Client: Which surface of the target, a bacterial restriction endonuclease, does this 63-residue minibinder cover?

Consultant: A patch of strands edged by aspartate-bearing loops and a short helix. The binder lays its second and third helices against it.

Client: These are the sequences.

Target: MNDLNGKSIAEMLALHAAINEELRSRNVLRSANNPTGDLAEYLFCTAFGWEQEANSKKGFDAADSDGVRYQIKGRRLHRRNKSRQMSAIRSTDGFDILAGVLFNDDFCVIRAALIPASVVFERTSFVDYTKSHKFYLRDDVWDAPGVSDVTERLRAVEQA

Starting binder: QERELREALYRALAAEFGGVVSEEDLRRAVRMYFHFRRAGDYRSAIAQLLFYIRKFEEAKARQ

Computed backbone of the complex, before any changes:
Amino acid sequence: MNDLNGKSIAEMLALHAAINEELRSRNVLRSANNPTGDLAEYLFCTAFGWEQEANSKKGFDAADSDGVRYQIKGRRLHRRNKSRQMSAIRSTDGFDILAGVLFNDDFCVIRAALIPASVVFERTSFVDYTKSHKFYLRDDVWDAPGVSDVTERLRAVEQA
Amino acid sequence: QERELREALYRALAAEFGGVVSEEDLRRAVRMYFHFRRAGDYRSAIAQLLFYIRKFEEAKARQ
């Protein structure tokens, strides 16, 4: 973030809006308030040619040509919160593969994986208060059978 | 040909579990087996099939 010194609050808000509109025009962002998740969906779907699902109630975010259903989750490792906890998973039956990506504070890809649902749910704990499964994208996930490291595939899209 | 193998696997699962789980659940098991088999990862293909069969057996036991 260079050149922010000396800008008024109004100028910063206008720049933020202009940046968001440009990212929307490039089909990177789809929501106003979830750039990490939107970037993750953009990177995975562009890298692998998946079709994005518009209906959020289906429990998956994209599907490939063979009908494999992907839930896509991105986590930005911020200096204030370096947790690898991915967003909540509502159902074990809603997707076939979790596509997970970790970003640094600058939205650069650190690591990414395609993780079968069976592996995900071996490693989750259920949280009764939220009625959802908690999953941490720890480094040992990449060692589990059936997990694919796709870090370089996503980096290639990010750098294009 | 893979299409014939897919249908054979589906029919085998449906014969045992067709009244217990949905057609969509049966198709999911077949889909995930061939997803890994197609990539040459036969260990993961078998593991996926066994994962879904266990879920189907659990559903059958509850009936």
């Amino acid at each position: 973030m260079n050149d922010l010194n000396g800008k008024s609050i109004a100028e910063m808000l206008a720049l933020h809006a202009a940046i968001n509109e440009e990212l929307r025009s490039r089909n990177v962002l789809r929501s106003a308030n979830n750039p990490t998740g939107d970037l993750a969906e953009y990177l995975f779907c562009t890298a692998f040619g998946w079709e994005q699902e518009a209906n959020s109630k289906k429990g998956f975010d994209a599907a490939d040509s063979d009908g494999v259903r992907y839930q896509i989750k991105g986590r930005r490792l911020h200096r204030r919160n370096k947790s690898r906890q991915m967003s909540a998973i509502r159902s074990t039956d809603g997707f076939d593969i979790l596509a997970g990506v970790l970003f640094n504070d600058d939205f650069c890809v650190i690591r990414a994986a395609l993780i079968p649902a069976s592996v995900v749910f071996e490693r989750t704990s259920f949280v009764d208060y939220t009625k959802s499964h908690k999953f941490y994208l720890r480094d040992d996930v990449w060692d589990a059978p059936g997990v694919s490291d796709v870090t370089e595939r996503l980096r290639a899209v990010e750098q294009a | 040909q893979e299409r014939e193998l897919r249908e054979a696997l589906y029919r085998a699962l449906a014969a045992e579990f067709g009244g217990v789980v949905s057609e969509e659940d049966l198709r999911r098991a077949v889909r995930m087996y061939f997803h890994f088999r197609r990539a040459g990862d036969y260990r993961s293909a078998i593991a996926q099939l066994l994962f879904y069969i266990r879920k189907f057996e659990e559903a059958k036991a509850r009936q």

How should I read your answers?

Consultant: Every structure and outcome is computed, with no experiment to confirm it. Each mutant is compared with the baseline, the best design so far. Residues I mention up to position 55 are the binder's, and higher numbers are the target's.

Client: Is the mutant with p.Asp25Gln and p.Ser44Asn better, worse or the same?

Consultant: Better, by prediction, so it becomes the baseline. In the second helix, Asp25 has no lasting contact, while Gln25 grazes the target's Asp93. In the third, Asn44 gives up serine's hydrogen bond to the Gly146 backbone and only brushes Pro145 and Gly146. Removing a negative charge near an acidic loop may help, but the mutations' effects cannot be separated.

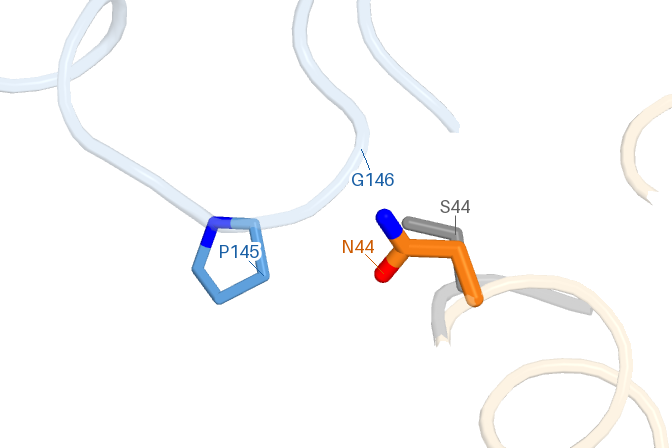
The p.Ser44Asn site beside the target's Pro145 and Gly146, with the old side chain gray, the new one orange and target residues blue. These views use one predicted model apiece and draw its polar contacts as dashes; the description keeps to bonds found in a majority of the models.

Client: Does p.Arg6Thr make it bind better?

Consultant: No, predicted binding stays about the same, and the baseline stands. Position 6 is in the first helix, where neither arginine nor threonine keeps a contact with the target.

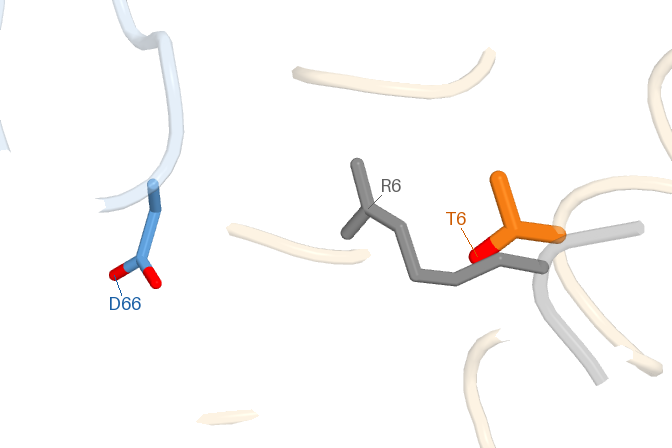
The p.Arg6Thr site with the target's Asp66.

Client: Do p.Asn44Glu and p.Phe51Met make a better or a worse binder?

Consultant: A far worse one in the model, so both are dropped. Glu44 rests more fully on the target's Pro145 and Gly146, but Met51, in the third helix, keeps only Ser118, whereas phenylalanine also lies against Phe121. Losing that aromatic pairing is a plausible cost, as is putting a charge against a nonpolar loop.

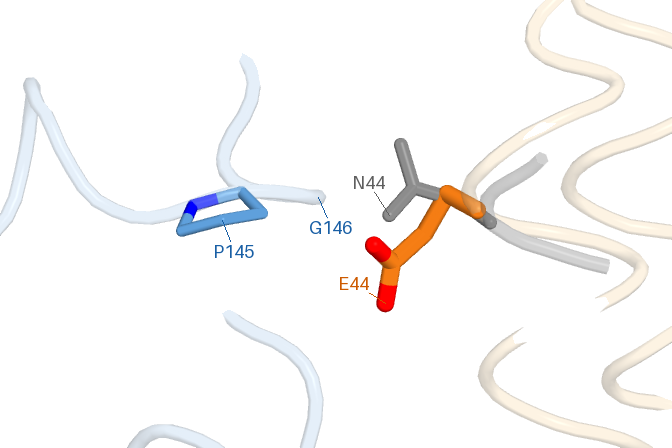
The p.Asn44Glu site with the target's Pro145 and Gly146.

Client: Is p.Arg28Gln enhancing, neutral or detrimental for affinity?

Consultant: Enhancing, as predicted, and it joins the baseline. Arg28, in the second helix, forms salt bridges with the target's Asp93 and Asp96 but sits near the positive Arg69. Glutamine gives up those bridges while keeping the hydrogen bonds to the Thr92 and Phe95 backbone, and the binder's Gln25 now hydrogen-bonds to Asp93. I infer that the backbone bonds matter more here than charge, and that escaping Arg69's repulsion helps.

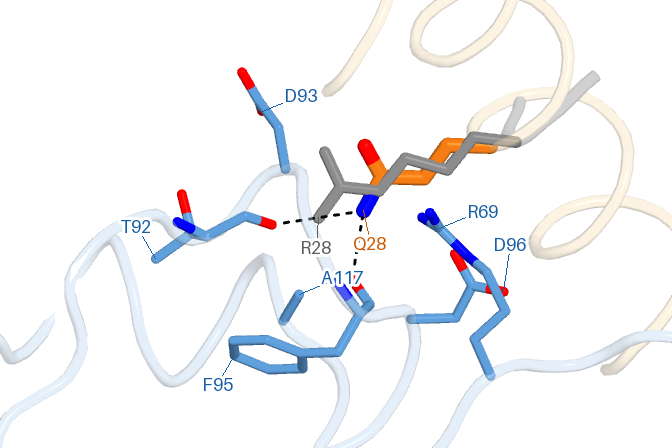
The p.Arg28Gln site among the target's Arg69, Thr92, Asp93, Phe95 and Asp96.

Client: Gain, loss or no change from p.Arg6Gln, p.Phe36Leu and p.Asn44Val?

Consultant: A large predicted loss, so none is kept. Phe36, in the second helix, lies on the target's Pro116 and Gly146, and leucine holds neither. Val44 settles against Pro145 and Gly146, while position 6 stays out of contact. The binder shifts, with Gln28 losing Thr92 and picking up Gly67, Arg69 and Asp96. The missing ring is a suspect, though it is not isolated.

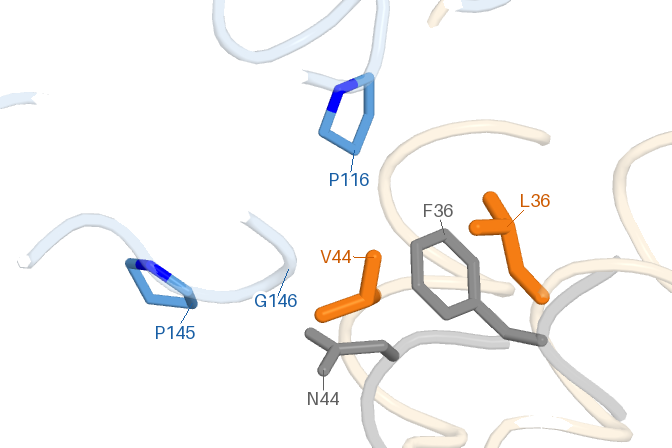
The p.Asn44Val and p.Phe36Leu sites with the target's Pro116, Pro145 and Gly146.

Client: Is the mutant with p.Arg38Gln and p.Phe51Asn worse than the baseline?

Consultant: Yes, it is predicted to be far worse and is discarded. Gln38, in the second helix, cannot keep arginine's salt bridge to the target's Asp66. Asn51 loses Phe121 and only skims Ser118 and Glu122. Elsewhere, Gln25 and Gln28 lose their bonds to Asp93 and Thr92. A small polar side chain probably covers the target's helix poorly.

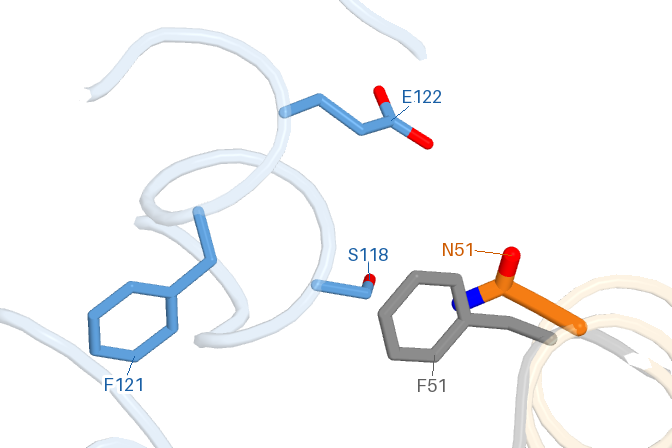
The p.Phe51Asn site with the target's Ser118, Phe121 and Glu122.

Client: Better, worse or the same with p.Met32Val, p.His35Trp and p.Phe51Trp?

Consultant: Better in the prediction, and all three enter the baseline. In the second helix, His35 contacts only the target's Ile97, whereas tryptophan spreads over Val68, Ile97 and Leu114 and hydrogen-bonds to Tyr70. Trp51 keeps Ser118 and Phe121 and adds packing and a hydrogen bond with Glu122. Val32 retains Asp96 but gives up methionine's reach to Ile97 and Pro116. Tryptophan's broad ring and NH donor seem to suit both sites, although the credit belongs to the set.

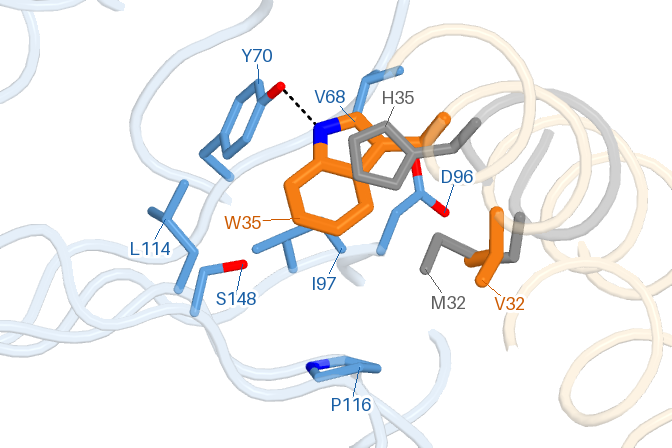
The p.His35Trp and p.Met32Val sites with the target's Val68, Tyr70, Asp96, Ile97, Leu114 and Pro116.

Client: Does p.Ala14Leu improve binding?

Consultant: No, computed binding is about level, so Ala14 stays. This first-helix position makes no stable contact with the target either way, leaving the extra bulk nothing to grip.

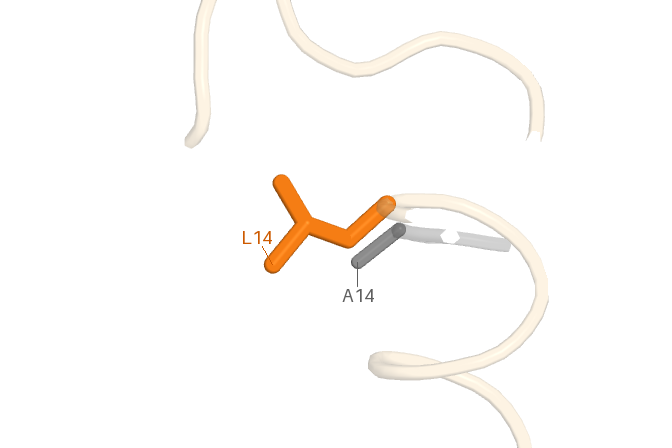
The p.Ala14Leu site, with no target residue near enough to draw.

Client: Would p.Glu24Arg, p.Arg31Gln and p.Phe36Trp give a better or a worse binder?

Consultant: A much worse one by prediction, and the baseline holds. No reliable placement emerges, so I can only reason from the old contacts. In the second helix, Glu24 pairs with the target's Arg69, which arginine would repel. Gln31 would forfeit the salt bridge from Arg31 to Asp96, and tryptophan might crowd Pro116 and Gly146. Any of these could be responsible.

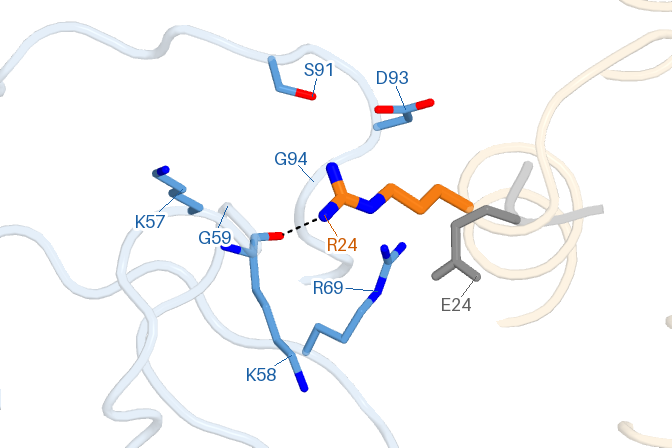
The p.Glu24Arg site with nearby target residues, including Lys57, Lys58, Arg69 and Asp93.

Client: How do you classify p.Gln28Ala with p.Phe36Trp?

Consultant: Strongly detrimental in the model, so neither is kept. Again the binder has no dependable position. Alanine cannot make glutamine's side-chain hydrogen bonds to the target's Thr92 and Phe95 backbone. Trp36 appears in this mutant and the previous one, which makes it suspect without proving it harmful.

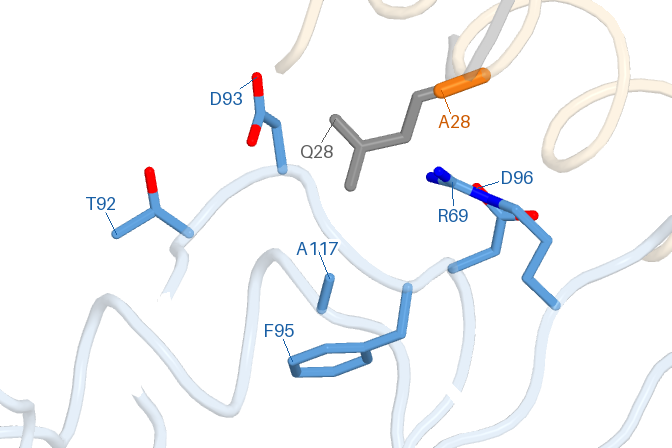
The p.Gln28Ala site among the target's Arg69, Thr92, Asp93, Phe95 and Asp96.

Client: Gain, loss or no change from p.Arg31Pro, p.Arg54Gln and p.Lys55His?

Consultant: A heavy predicted loss, and all are dropped. The model cannot place this mutant with confidence. In the baseline, Arg31 lies against the target's Arg69 and Asp96, while in the third helix Arg54 has no regular partner and Lys55 just grazes Phe121. Proline seems the likeliest cause, since it removes the Asp96 salt bridge and tends to disrupt helices.

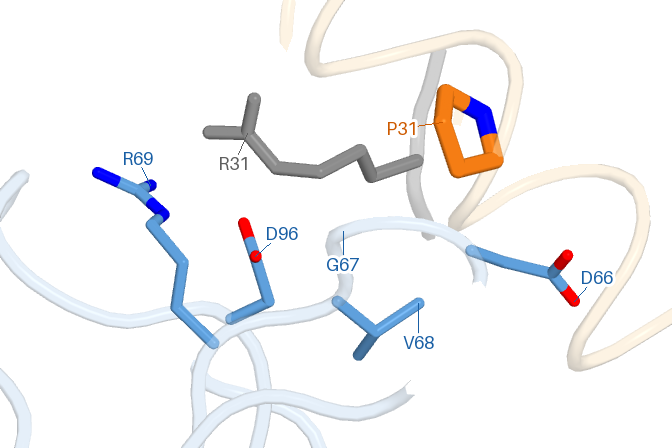
The p.Arg31Pro site with the target's Asp66, Gly67, Val68, Arg69 and Asp96.

Client: Is the mutant with p.Val32Leu, p.Phe36Tyr and p.Tyr52Phe worse?

Consultant: No, it is predicted to be comparable, and the baseline stays. Leu32 adds the target's Ile97 and Pro116 to valine's contact with Asp96. Tyr36 keeps the ring on Pro116 and Gly146 and hydrogen-bonds to the Gly146 backbone. Phe52, in the third helix, loses tyrosine's faint touch on Ala117 and Ser118. These conservative swaps look tolerated together, but the added contacts bring no net benefit.

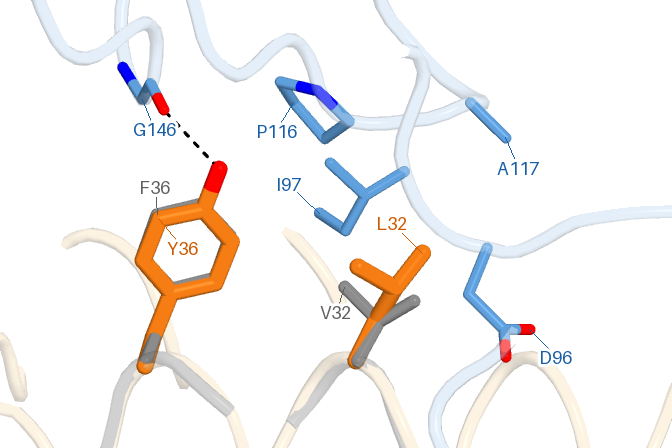
The p.Val32Leu and p.Phe36Tyr sites with the target's Asp96, Ile97, Pro116, Ala117 and Gly146.

Client: Is p.Phe36Ala alone better, worse or the same?

Consultant: Worse, by prediction, so Phe36 remains. Alanine loses the target's Pro116 and Gly146. The binder's Trp35 picks up Pro116 and Arg38 gains a salt bridge to Asp64, apparently without making up the difference. This single mutation supports the value of a flat ring against proline and glycine.

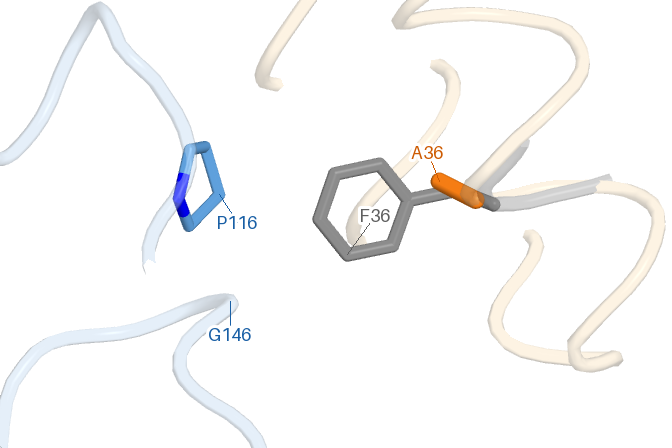
The p.Phe36Ala site with the target's Pro116 and Gly146.

Client: Does p.Arg31Pro by itself improve binding?

Consultant: No, predicted binding is far worse, and Arg31 stays. Proline sits against the target's Gly67 and Val68 instead of Arg69 and Asp96. Gln25 and Gln28 lose Asp93, and Gln28 also loses Thr92, despite new contacts from the third helix. Proline alone is enough for a large drop, though I cannot separate the lost salt bridge from helix strain.

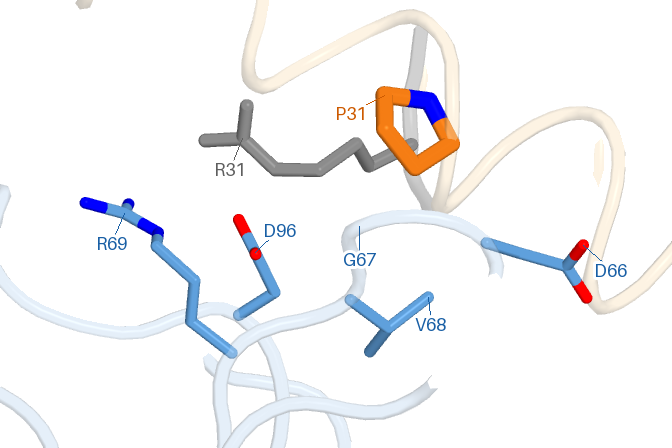
The p.Arg31Pro site with the target's Asp66, Gly67, Val68, Arg69 and Asp96.

Client: Does p.Gln28His make a better or a worse binder?

Consultant: A far worse one in the prediction, so Gln28 stays. Histidine keeps the hydrogen bond to the target's Phe95 backbone and adds one to Asp96, but loses Thr92 and Asp93. The rigid ring presumably cannot span both backbone sites as the flexible glutamine and arginine do.

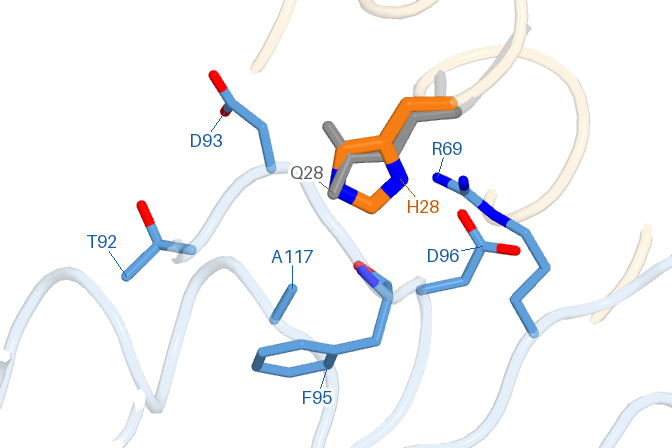
The p.Gln28His site among the target's Arg69, Thr92, Asp93, Phe95 and Asp96.

Client: Enhancing, neutral or detrimental for p.Arg31Lys, p.Val32Asp and p.Asn44Leu?

Consultant: Predicted to be severely detrimental, and none carries forward. There is no trustworthy arrangement to inspect. Val32 rests on the target's Asp96, so aspartate would probably bring two negative charges together. Lys31 keeps its charge but has less reach than arginine, and Leu44 replaces a residue only lightly in contact. Their shares are unknown.

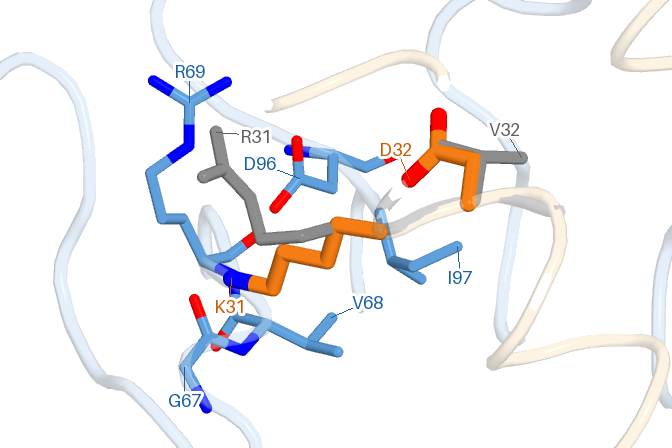
The p.Arg31Lys and p.Val32Asp sites, overlaid on the baseline's pose, with the target's Gly67, Val68, Arg69, Asp96 and Ile97.

Client: Gain, loss or no change from p.Arg38Asn and p.Lys55Arg?

Consultant: Essentially no predicted change, so the baseline is retained. Asn38 loses the salt bridge to the target's Asp66, but the binder's Arg6 forms one instead, and Arg55 lies more firmly on Phe121 than lysine does. Arg38 therefore looks replaceable, which suggests that Asn51 is the bigger problem in the earlier mutant with Gln38.

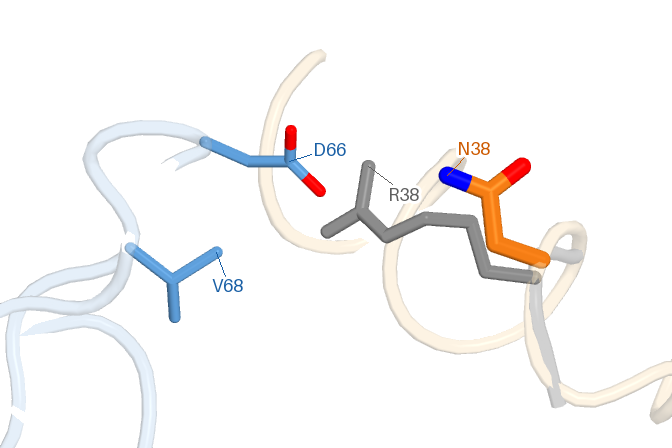
The p.Arg38Asn site with the target's Asp66 and Val68.

Client: Is the mutant with p.Gln28Glu and p.Tyr52Trp worse?

Consultant: Yes, far worse in the model, and it is set aside. No convincing complex is predicted. Glutamate has glutamine's shape, but it cannot donate hydrogen bonds to the target's Thr92 and Phe95 backbone and would put negative charge near Asp93 and Asp96. That is a plausible cause, though Trp52 might also crowd Ala117 and Ser118.

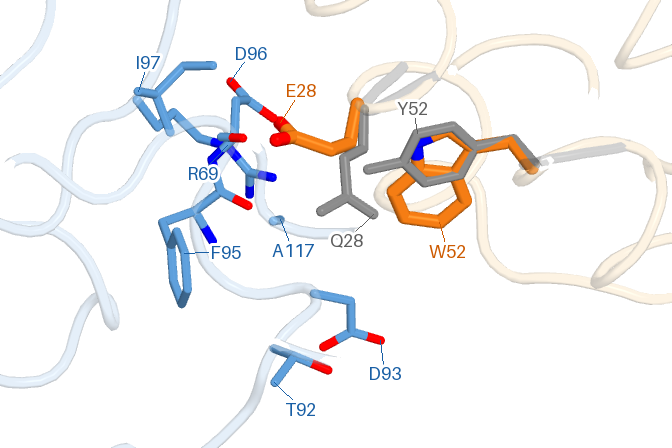
The p.Gln28Glu and p.Tyr52Trp sites, overlaid on the baseline's pose, with target residues including Thr92, Asp93, Phe95, Asp96 and Ala117.

Client: Which design is best overall?

Consultant: The one carrying p.Asp25Gln, p.Arg28Gln, p.Met32Val, p.His35Trp, p.Ser44Asn and p.Phe51Trp. It is predicted to bind far better than the start, with a confidently modelled interface.

Final binder: QERELREALYRALAAEFGGVVSEEQLRQAVRVYFWFRRAGDYRNAIAQLLWYIRKFEEAKARQ

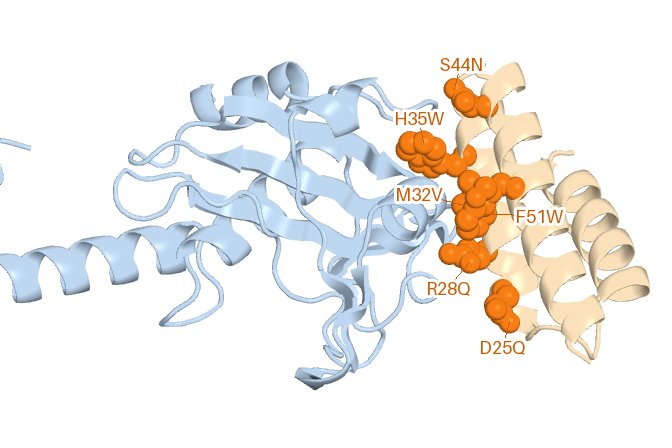
The whole final complex, with the target pale blue, the binder pale orange and side chains that differ from the start as orange spheres.

Client: What does this target want from a binder?

Consultant: The predictions favor a second helix with a flexible, neutral hydrogen-bond donor, glutamine, at 28 for the target's Thr92 and Phe95 backbone, and arginine at 31 for Asp96. They favor aromatic rings at 35 over Val68, Ile97 and Leu114, at 36 on Pro116 and Gly146, and at 51 against Ser118, Phe121 and Glu122. The best design has tryptophan at 35 and 51 and phenylalanine at 36. Around these, it keeps Glu24 facing Arg69, Gln25 beside Asp93, Gln48 bonded to Ser118 and a modest nonpolar side chain at 32.

They disfavor proline at 31, histidine at 28 and alanine at 36, each tested alone. From combined mutations, and so less certainly, they warn against alanine at 28, acids at 28 or 32, arginine at 24, leucine or tryptophan at 36, and losing the ring at 51. The mutations tried alone at 6 and 14 offer no predicted gain.